# Side-chain substitutions in a minibinder against a DUF1127 protein

How does a small helical protein cover a surface where greasy side chains, acidic groups and bare backbone lie close together? The hydrophobic parts need shelter from water, while any polar group that loses its water needs a new partner. That is the problem posed by this site on a DUF1127 domain-containing protein from Paracoccaceae.

Target sequence: MALVQELHGNDAGFTRFFAGLSEALARRKVYRQTLRELKALSARELADLGIHRSMITRVAQEAAYGK

Starting minibinder, 94 residues: PSLEELLEALKKYLKKIFEGVAEGDYSSLQKAYLFQFAIAALRVLRKKSPTEEQLRDVEELYELAKAAAAGTELAEPVERAYELARKVYEAKAQ

Backbone model:
């Protein structure tokens, strides 16, 4: 990352930290948005989609993080 | 088909995706793309007036979900859900 090294004498470590932070914020945003949307569903809507309310957190985690 | 019929059909295929991922043996990356796609399509289903950005999300995530579902029983549900989500968007844009 030559550009990052020229900005302030910082090296690839600064770029990796910023990229890692940006990625983590994006994944957290997916997680929170998914969680909010699924929790807003009625019991009937959840049943129509085959989602038990106990699954909501797992679905949001898997959508955001893949784990 | 009426809007109501499109909505019911889309719910049916989204149910197949949610249940199939939960019950099947998929990799972490497959689950992420399949769930992200299904949730983007659900957003179009639930919103009274889905935005062009929300449809674009469905289109972009469809390509990843299609790859994740290839060779599995979810290939057809993913393709059908995509077609229906576009039709729902178009019907609501009227």
């Amino acid at each position: 990352m030559a550009l990052v090294q020229e900005l302030h004498g910082n090296d690839a470590g600064f770029t990796r930290f910023f990229a890692g932070l940006s990625e983590a914020l994006a994944r957290r945003k997916v997680y929170r948005q998914t969680l909010r949307e699924l929790k807003a569903l009625s019991a009937r809507e959840l049943a129509d989609l085959g989602i038990h309310r106990s699954m909501i957190t797992r679905v949001a985690q898997e959508a955001a993080y893949g784990k | 088909p009426s809007l109501e019929e499109l909505l019911e059909a889309l719910k049916k295929y989204l149910k197949k995706i949610f249940e199939g991922v939960a019950e099947g043996d998929y990799s972490s990356l497959q689950k992420a793309y399949l769930f992200q796609f299904a949730i983007a399509a659900l957003r179009v289903l639930r919103k009274k007036s889905p935005t062009e950005e929300q449809l674009r999300d469905v289109e972009e995530l469809y390509e990843l979900a299609k790859a994740a579902a290839a060779g599995t029983e979810l290939a057809e549900p993913v393709e059908r859900a995509y077609e229906l989500a576009r039709k729902v968007y178009e019907a609501k844009a009227q």

Every gain, loss and unchanged result described here, like every structure, comes from computation rather than measurement.

In the starting design, binder helix 1 lies against target Asp48, Leu49 and the loop residues Gly50 and Ile51. Binder helix 2 spans target residues from Thr34 to Gly66, mixing nonpolar contacts with salt bridges and hydrogen bonds to backbone. Each design below adds a mutation to the running best, initially the starting design, and is compared with it.

## Design 1: p.Leu29Arg

With p.Leu29Arg in helix 2, the design is predicted to bind better. Binder Leu29 only grazes target Gly66, and the arginine has no lasting contact with the target, so contacts do not explain the gain. A charged residue may simply suit a position that the target leaves uncovered. This design becomes the running best.

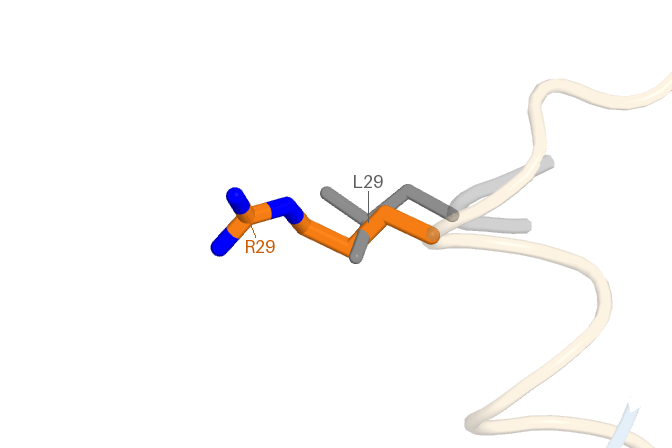
Close-up of p.Leu29Arg, with the old side chain gray and the new one orange; target residues, otherwise blue, are too distant to be drawn. Dashes in these pictures mark polar contacts in a single prediction; the text counts only contacts that most of the models share.

## Design 2: p.Glu19Tyr

The helix 1 mutation p.Glu19Tyr makes predicted affinity fall sharply. Binder Glu19 rests against target Gly50, whereas tyrosine hardly reaches it, and binder Leu14 also loses its contact with target Leu49. Glycine offers little besides backbone, and a rigid ring may settle there less easily than a flexible chain. Glu19 stays.

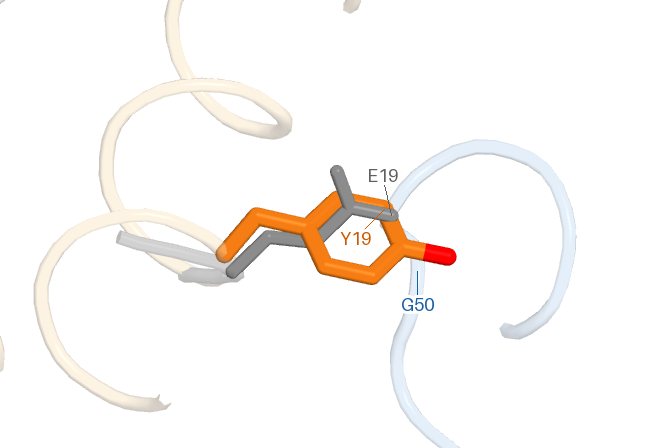
The p.Glu19Tyr mutation beside target Gly50.

## Design 3: p.Lys11His

Also in helix 1, p.Lys11His is predicted to impair binding severely. Binder Lys11 lies along target Asp48 and forms a salt bridge with it. Histidine is shorter and mostly uncharged at neutral pH, so it probably cannot replace that pairing, although the mutant's modelled placement is too uncertain to show this. The running best is unchanged.

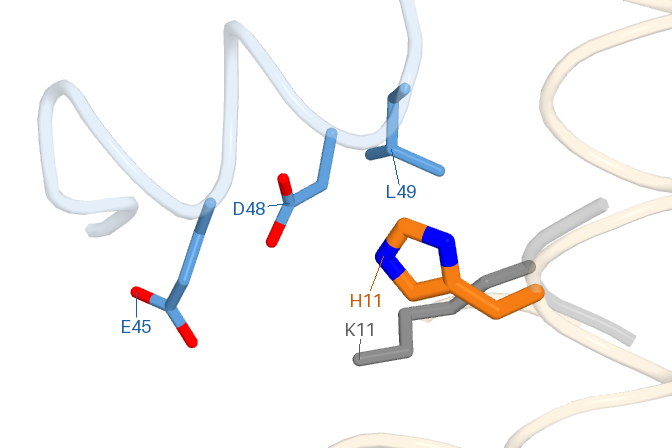
The p.Lys11His mutation with target Glu45, Asp48 and Leu49.

## Design 4: p.Gln36Trp

The design carrying p.Gln36Trp in helix 2 is predicted to bind far worse. Binder Gln36 sits against target Ala63 and hydrogen-bonds to its backbone. No reliable arrangement emerges for the tryptophan, but a plausible reading is that its large ring crowds the spot and cannot reproduce the amide's hydrogen bond. Gln36 is retained.

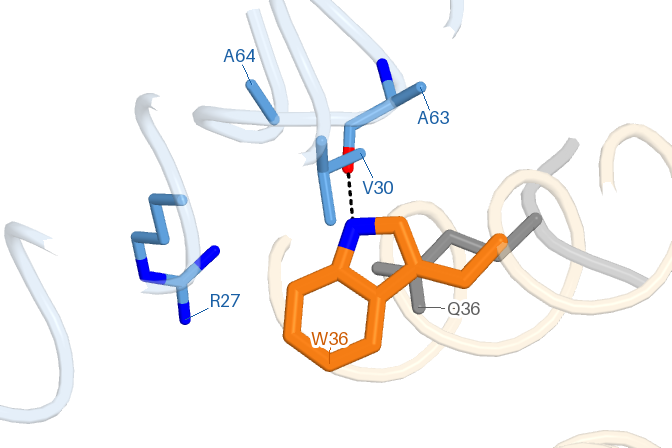
The p.Gln36Trp mutation among target Arg27, Val30, Ala63 and Ala64.

## Design 5: p.Phe35Tyr

When p.Phe35Tyr adds a hydroxyl to a helix 2 ring, predicted affinity rises. Both rings lie against target Val59, Glu62 and Ala63, so no new contact accounts for the difference. Tyrosine may preserve the nonpolar fit while offering a tip better suited to partly polar surroundings. Tyr35 joins Arg29 in the running best.

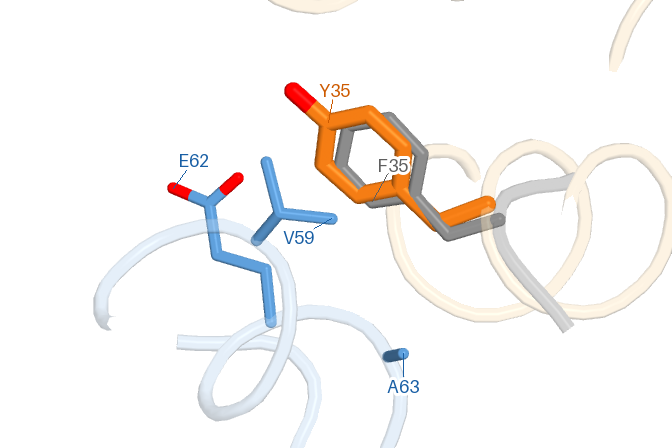
The p.Phe35Tyr mutation with target Val59, Glu62 and Ala63.

## Design 6: p.Lys11Gly

Removing a helix 1 side chain through p.Lys11Gly decreases predicted affinity. The salt bridge to target Asp48 disappears, and glycine only skims that residue and its neighbour Leu49. Binder Leu14 also comes away from target Leu49. The missing charge is a likely cause, perhaps compounded by glycine's tendency to loosen helices. The mutation is dropped.

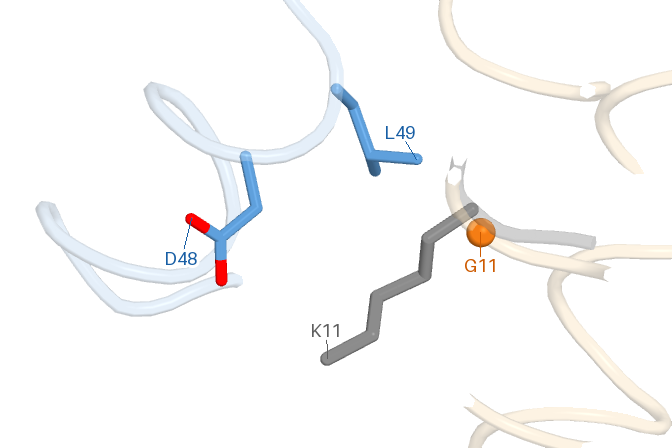
The p.Lys11Gly mutation near target Asp48 and Leu49.

## Design 7: p.Asp57Glu

In helix 3, p.Asp57Glu leaves predicted affinity about the same. Neither residue holds a persistent contact with the target, and lengthening an acid by a methylene away from the interface would be expected to matter little. The running best keeps Asp57.

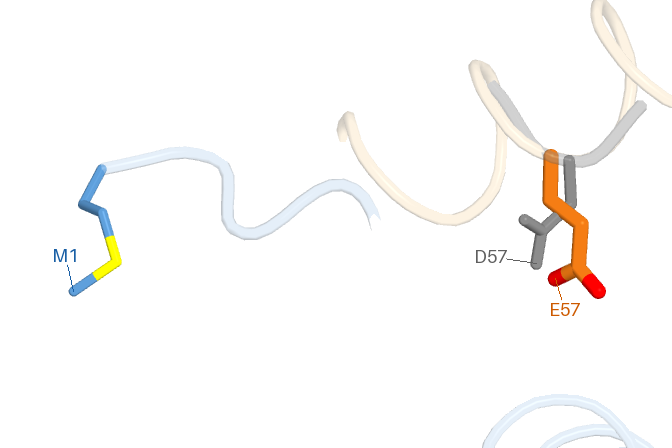
The p.Asp57Glu mutation, shown with target Met1.

## Design 8: p.Lys15Asn

The p.Lys15Asn mutation in helix 1 is predicted to impair binding. In the running best, Lys15 stretches across target Asp48, Leu49 and Gly50. Asparagine keeps only Leu49, adding a hydrogen bond to its backbone. Elsewhere, binder Gln36 gains contact with target Val30, while binder Leu14 loses target Leu49.

Lysine's long hydrocarbon stem is a packing surface in itself, and the new hydrogen bond apparently does not repay its loss. Lys15 stays.

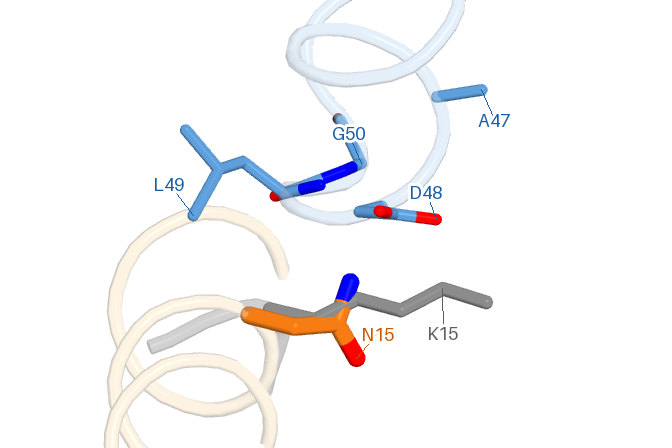
The p.Lys15Asn mutation with target Ala47, Asp48, Leu49 and Gly50.

## Design 9: p.Glu19Tyr

Here p.Glu19Tyr is made in a binder that carries Tyr35, and the design is predicted to bind worse. The glutamate's contact with target Gly50 gives way to a tyrosine with no stable partner. Binder Leu14 shows no loss this time, which suggests that poor contact at position 19 is the cost shared with design 2. The mutation is not kept.

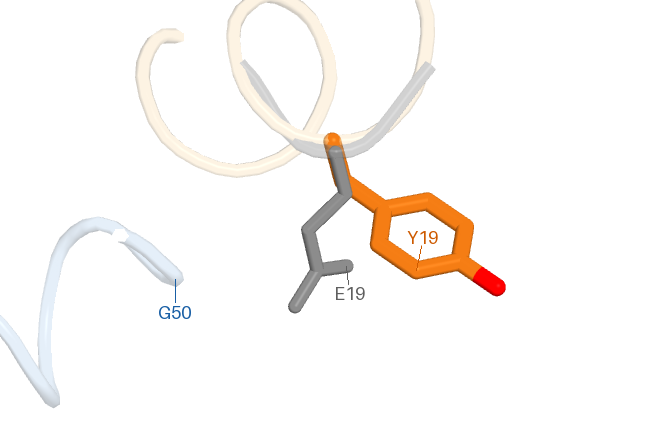
The p.Glu19Tyr mutation and target Gly50.

## Design 10: p.Glu19Arg

Reversing the charge with p.Glu19Arg has little effect on predicted affinity. Arginine leans on target Gly50 as glutamate does. Since opposite charges perform alike, a flexible chain that can lie against the loop seems to matter more than its charge. Glu19 remains in the running best.

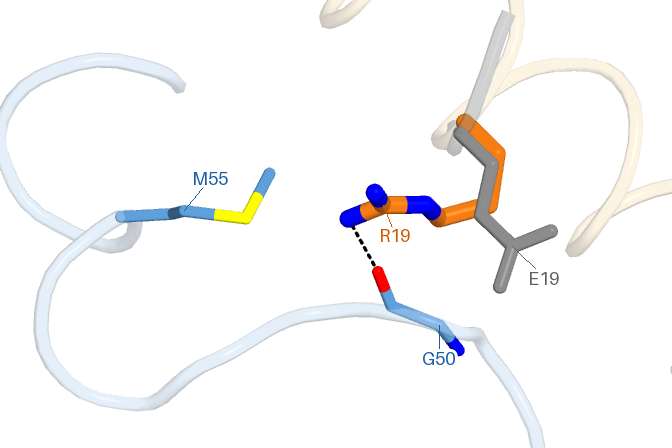
The p.Glu19Arg mutation with target Gly50 and Met55.

## Design 11: p.Lys11Leu

With p.Lys11Leu in helix 1, predicted affinity falls. Leucine fits against target Asp48 and Leu49 but cannot form the salt bridge, and binder Leu14 again parts from target Leu49. Histidine, glycine and leucine differ widely in shape, yet all lack a dependable positive charge, which points to the ion pair as lysine's main contribution. Lys11 is retained.

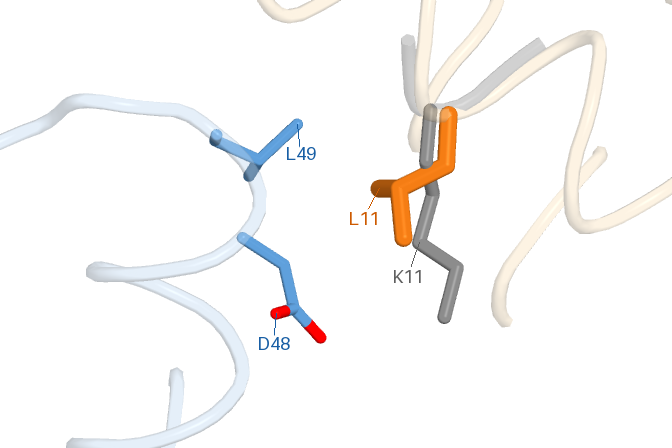
The p.Lys11Leu mutation beside target Asp48 and Leu49.

## Design 12: p.Glu19Gln

After p.Glu19Gln turns the acid into an amide, the design is predicted to bind about as well as the running best. Glutamine maintains the contact with target Gly50, supporting the inference that charge is secondary at this binder position. The mutation is not carried forward.

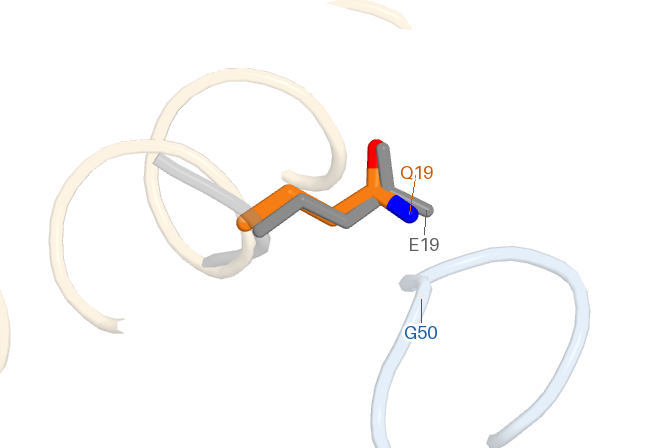
The p.Glu19Gln mutation next to target Gly50.

## Design 13: p.Leu61Met

The helix 3 mutation p.Leu61Met leaves predicted binding essentially unchanged. Neither side chain engages the target consistently, and the binder presumably accommodates either of these similarly sized hydrophobic residues. Leu61 stays.

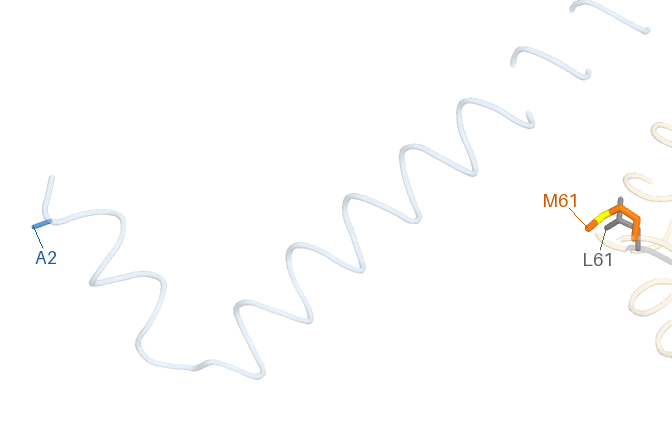
The p.Leu61Met mutation, shown with target Ala2.

## Design 14: p.Ile39Met

In helix 2, p.Ile39Met is predicted to improve binding. Binder Ile39 touches target Thr34, while methionine keeps that contact and extends to Glu37 and Leu38. Relative to the running best, binder Gln36 also gains packing with target Val30, and binder Arg43 with target Gln33 and Glu37.

Isoleucine branches close to the backbone. Methionine is longer and unbranched, which probably lets it follow the target helix and helps its neighbours settle. Met39 is carried forward with Arg29 and Tyr35.

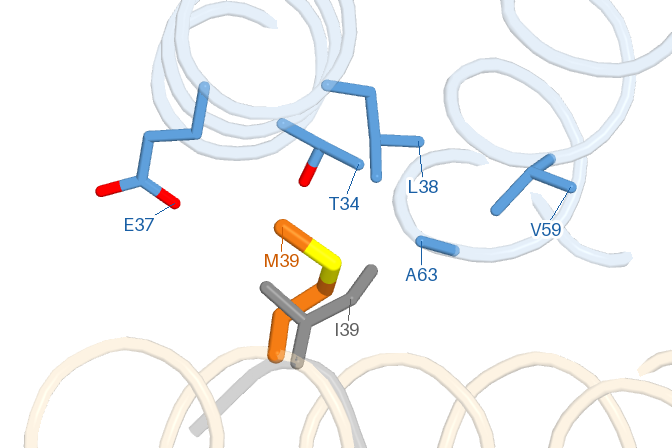
The p.Ile39Met mutation among target Thr34, Glu37, Leu38, Val59 and Ala63.

## Design 15: p.Arg43His

A turn further along helix 2, p.Arg43His decreases predicted affinity. Binder Arg43 runs along target Gln33 and Glu37, forming a salt bridge with the latter. Histidine still touches Glu37 and hydrogen-bonds to it, but gives up the ion pair and Gln33. Binder Gln36 loses target Val30, while binder Lys15 picks up target Asp48. The hydrogen bond appears an incomplete substitute for charge and reach, and Arg43 stays.

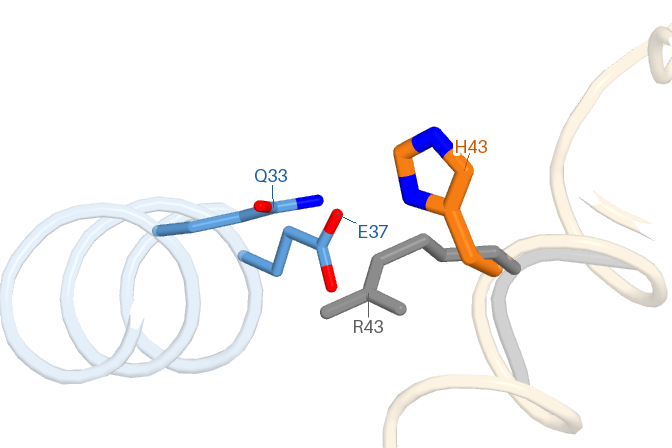
The p.Arg43His mutation with target Gln33 and Glu37.

## Design 16: p.Lys15Ile

With p.Lys15Ile in helix 1, the design is predicted to bind much worse. Binder Lys15 covers target Leu49 and Gly50 in the running best, but the isoleucine cannot be placed with confidence, so its contacts are unknown. Like asparagine, it is shorter than lysine and branched, and it may be unable to lie along the loop. The mutation is discarded.

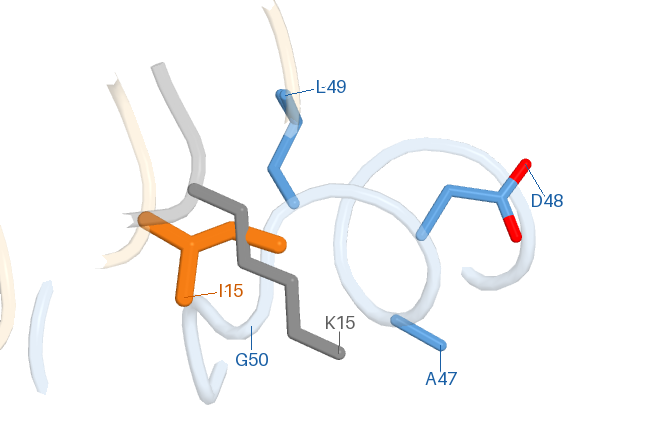
The p.Lys15Ile mutation with target Ala47, Asp48, Leu49 and Gly50.

## The final design: p.Leu29Arg + p.Phe35Tyr + p.Ile39Met

Design 14 is the best overall. It is predicted to bind far better than the starting design, and its interface is modelled with confidence.

Final sequence: PSLEELLEALKKYLKKIFEGVAEGDYSSRQKAYLYQFAMAALRVLRKKSPTEEQLRDVEELYELAKAAAAGTELAEPVERAYELARKVYEAKAQ

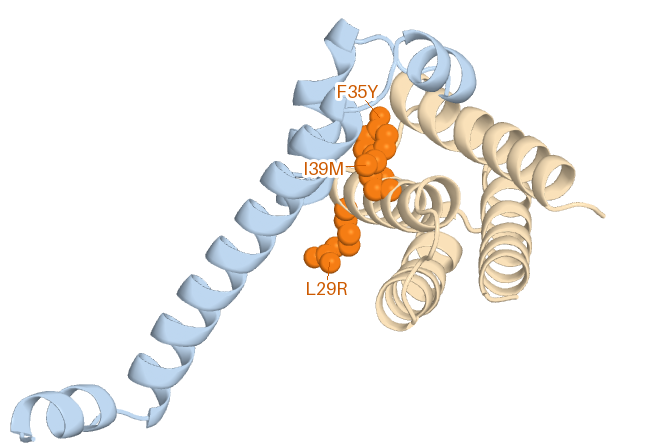
The whole final complex, with the target pale blue, the binder pale orange and the side chains from p.Leu29Arg + p.Phe35Tyr + p.Ile39Met as orange spheres.

## What this target wants from a binder

The predictions favor long, positively charged side chains opposite the target's acids. Binder Lys11 pairs with target Asp48 and binder Arg43 with target Glu37, and every replacement tried lowers predicted affinity. Binder Lys31 and Arg46 form similar bridges to target Glu62 and Glu45, respectively, though no mutation tests them.

On binder helix 2, the predictions favor tyrosine at 35 against target Val59, Glu62 and Ala63, a slim hydrogen-bonding glutamine at 36, and a flexible, hydrophobic methionine at 39. Arginine is preferred to leucine at 29, for reasons the contacts do not reveal.

Around target Leu49, binder Leu14, Phe18 and Leu42 supply hydrophobic cover. These residues are not varied, but loss of the Leu14 contact accompanies several predicted decreases. Nearby, binder position 15 does best with lysine's long stem, and position 19 accepts flexible glutamate, glutamine or arginine. Conservative changes at 57 and 61 in helix 3 make little predicted difference.

The predictions argue against removing the charge at binder positions 11 and 43, shorter branched residues at 15, and bulky rings at 19 and 36. They favor keeping the salt bridges and the hydrogen bond to the backbone of target Ala63 while extending contact along the target's helices.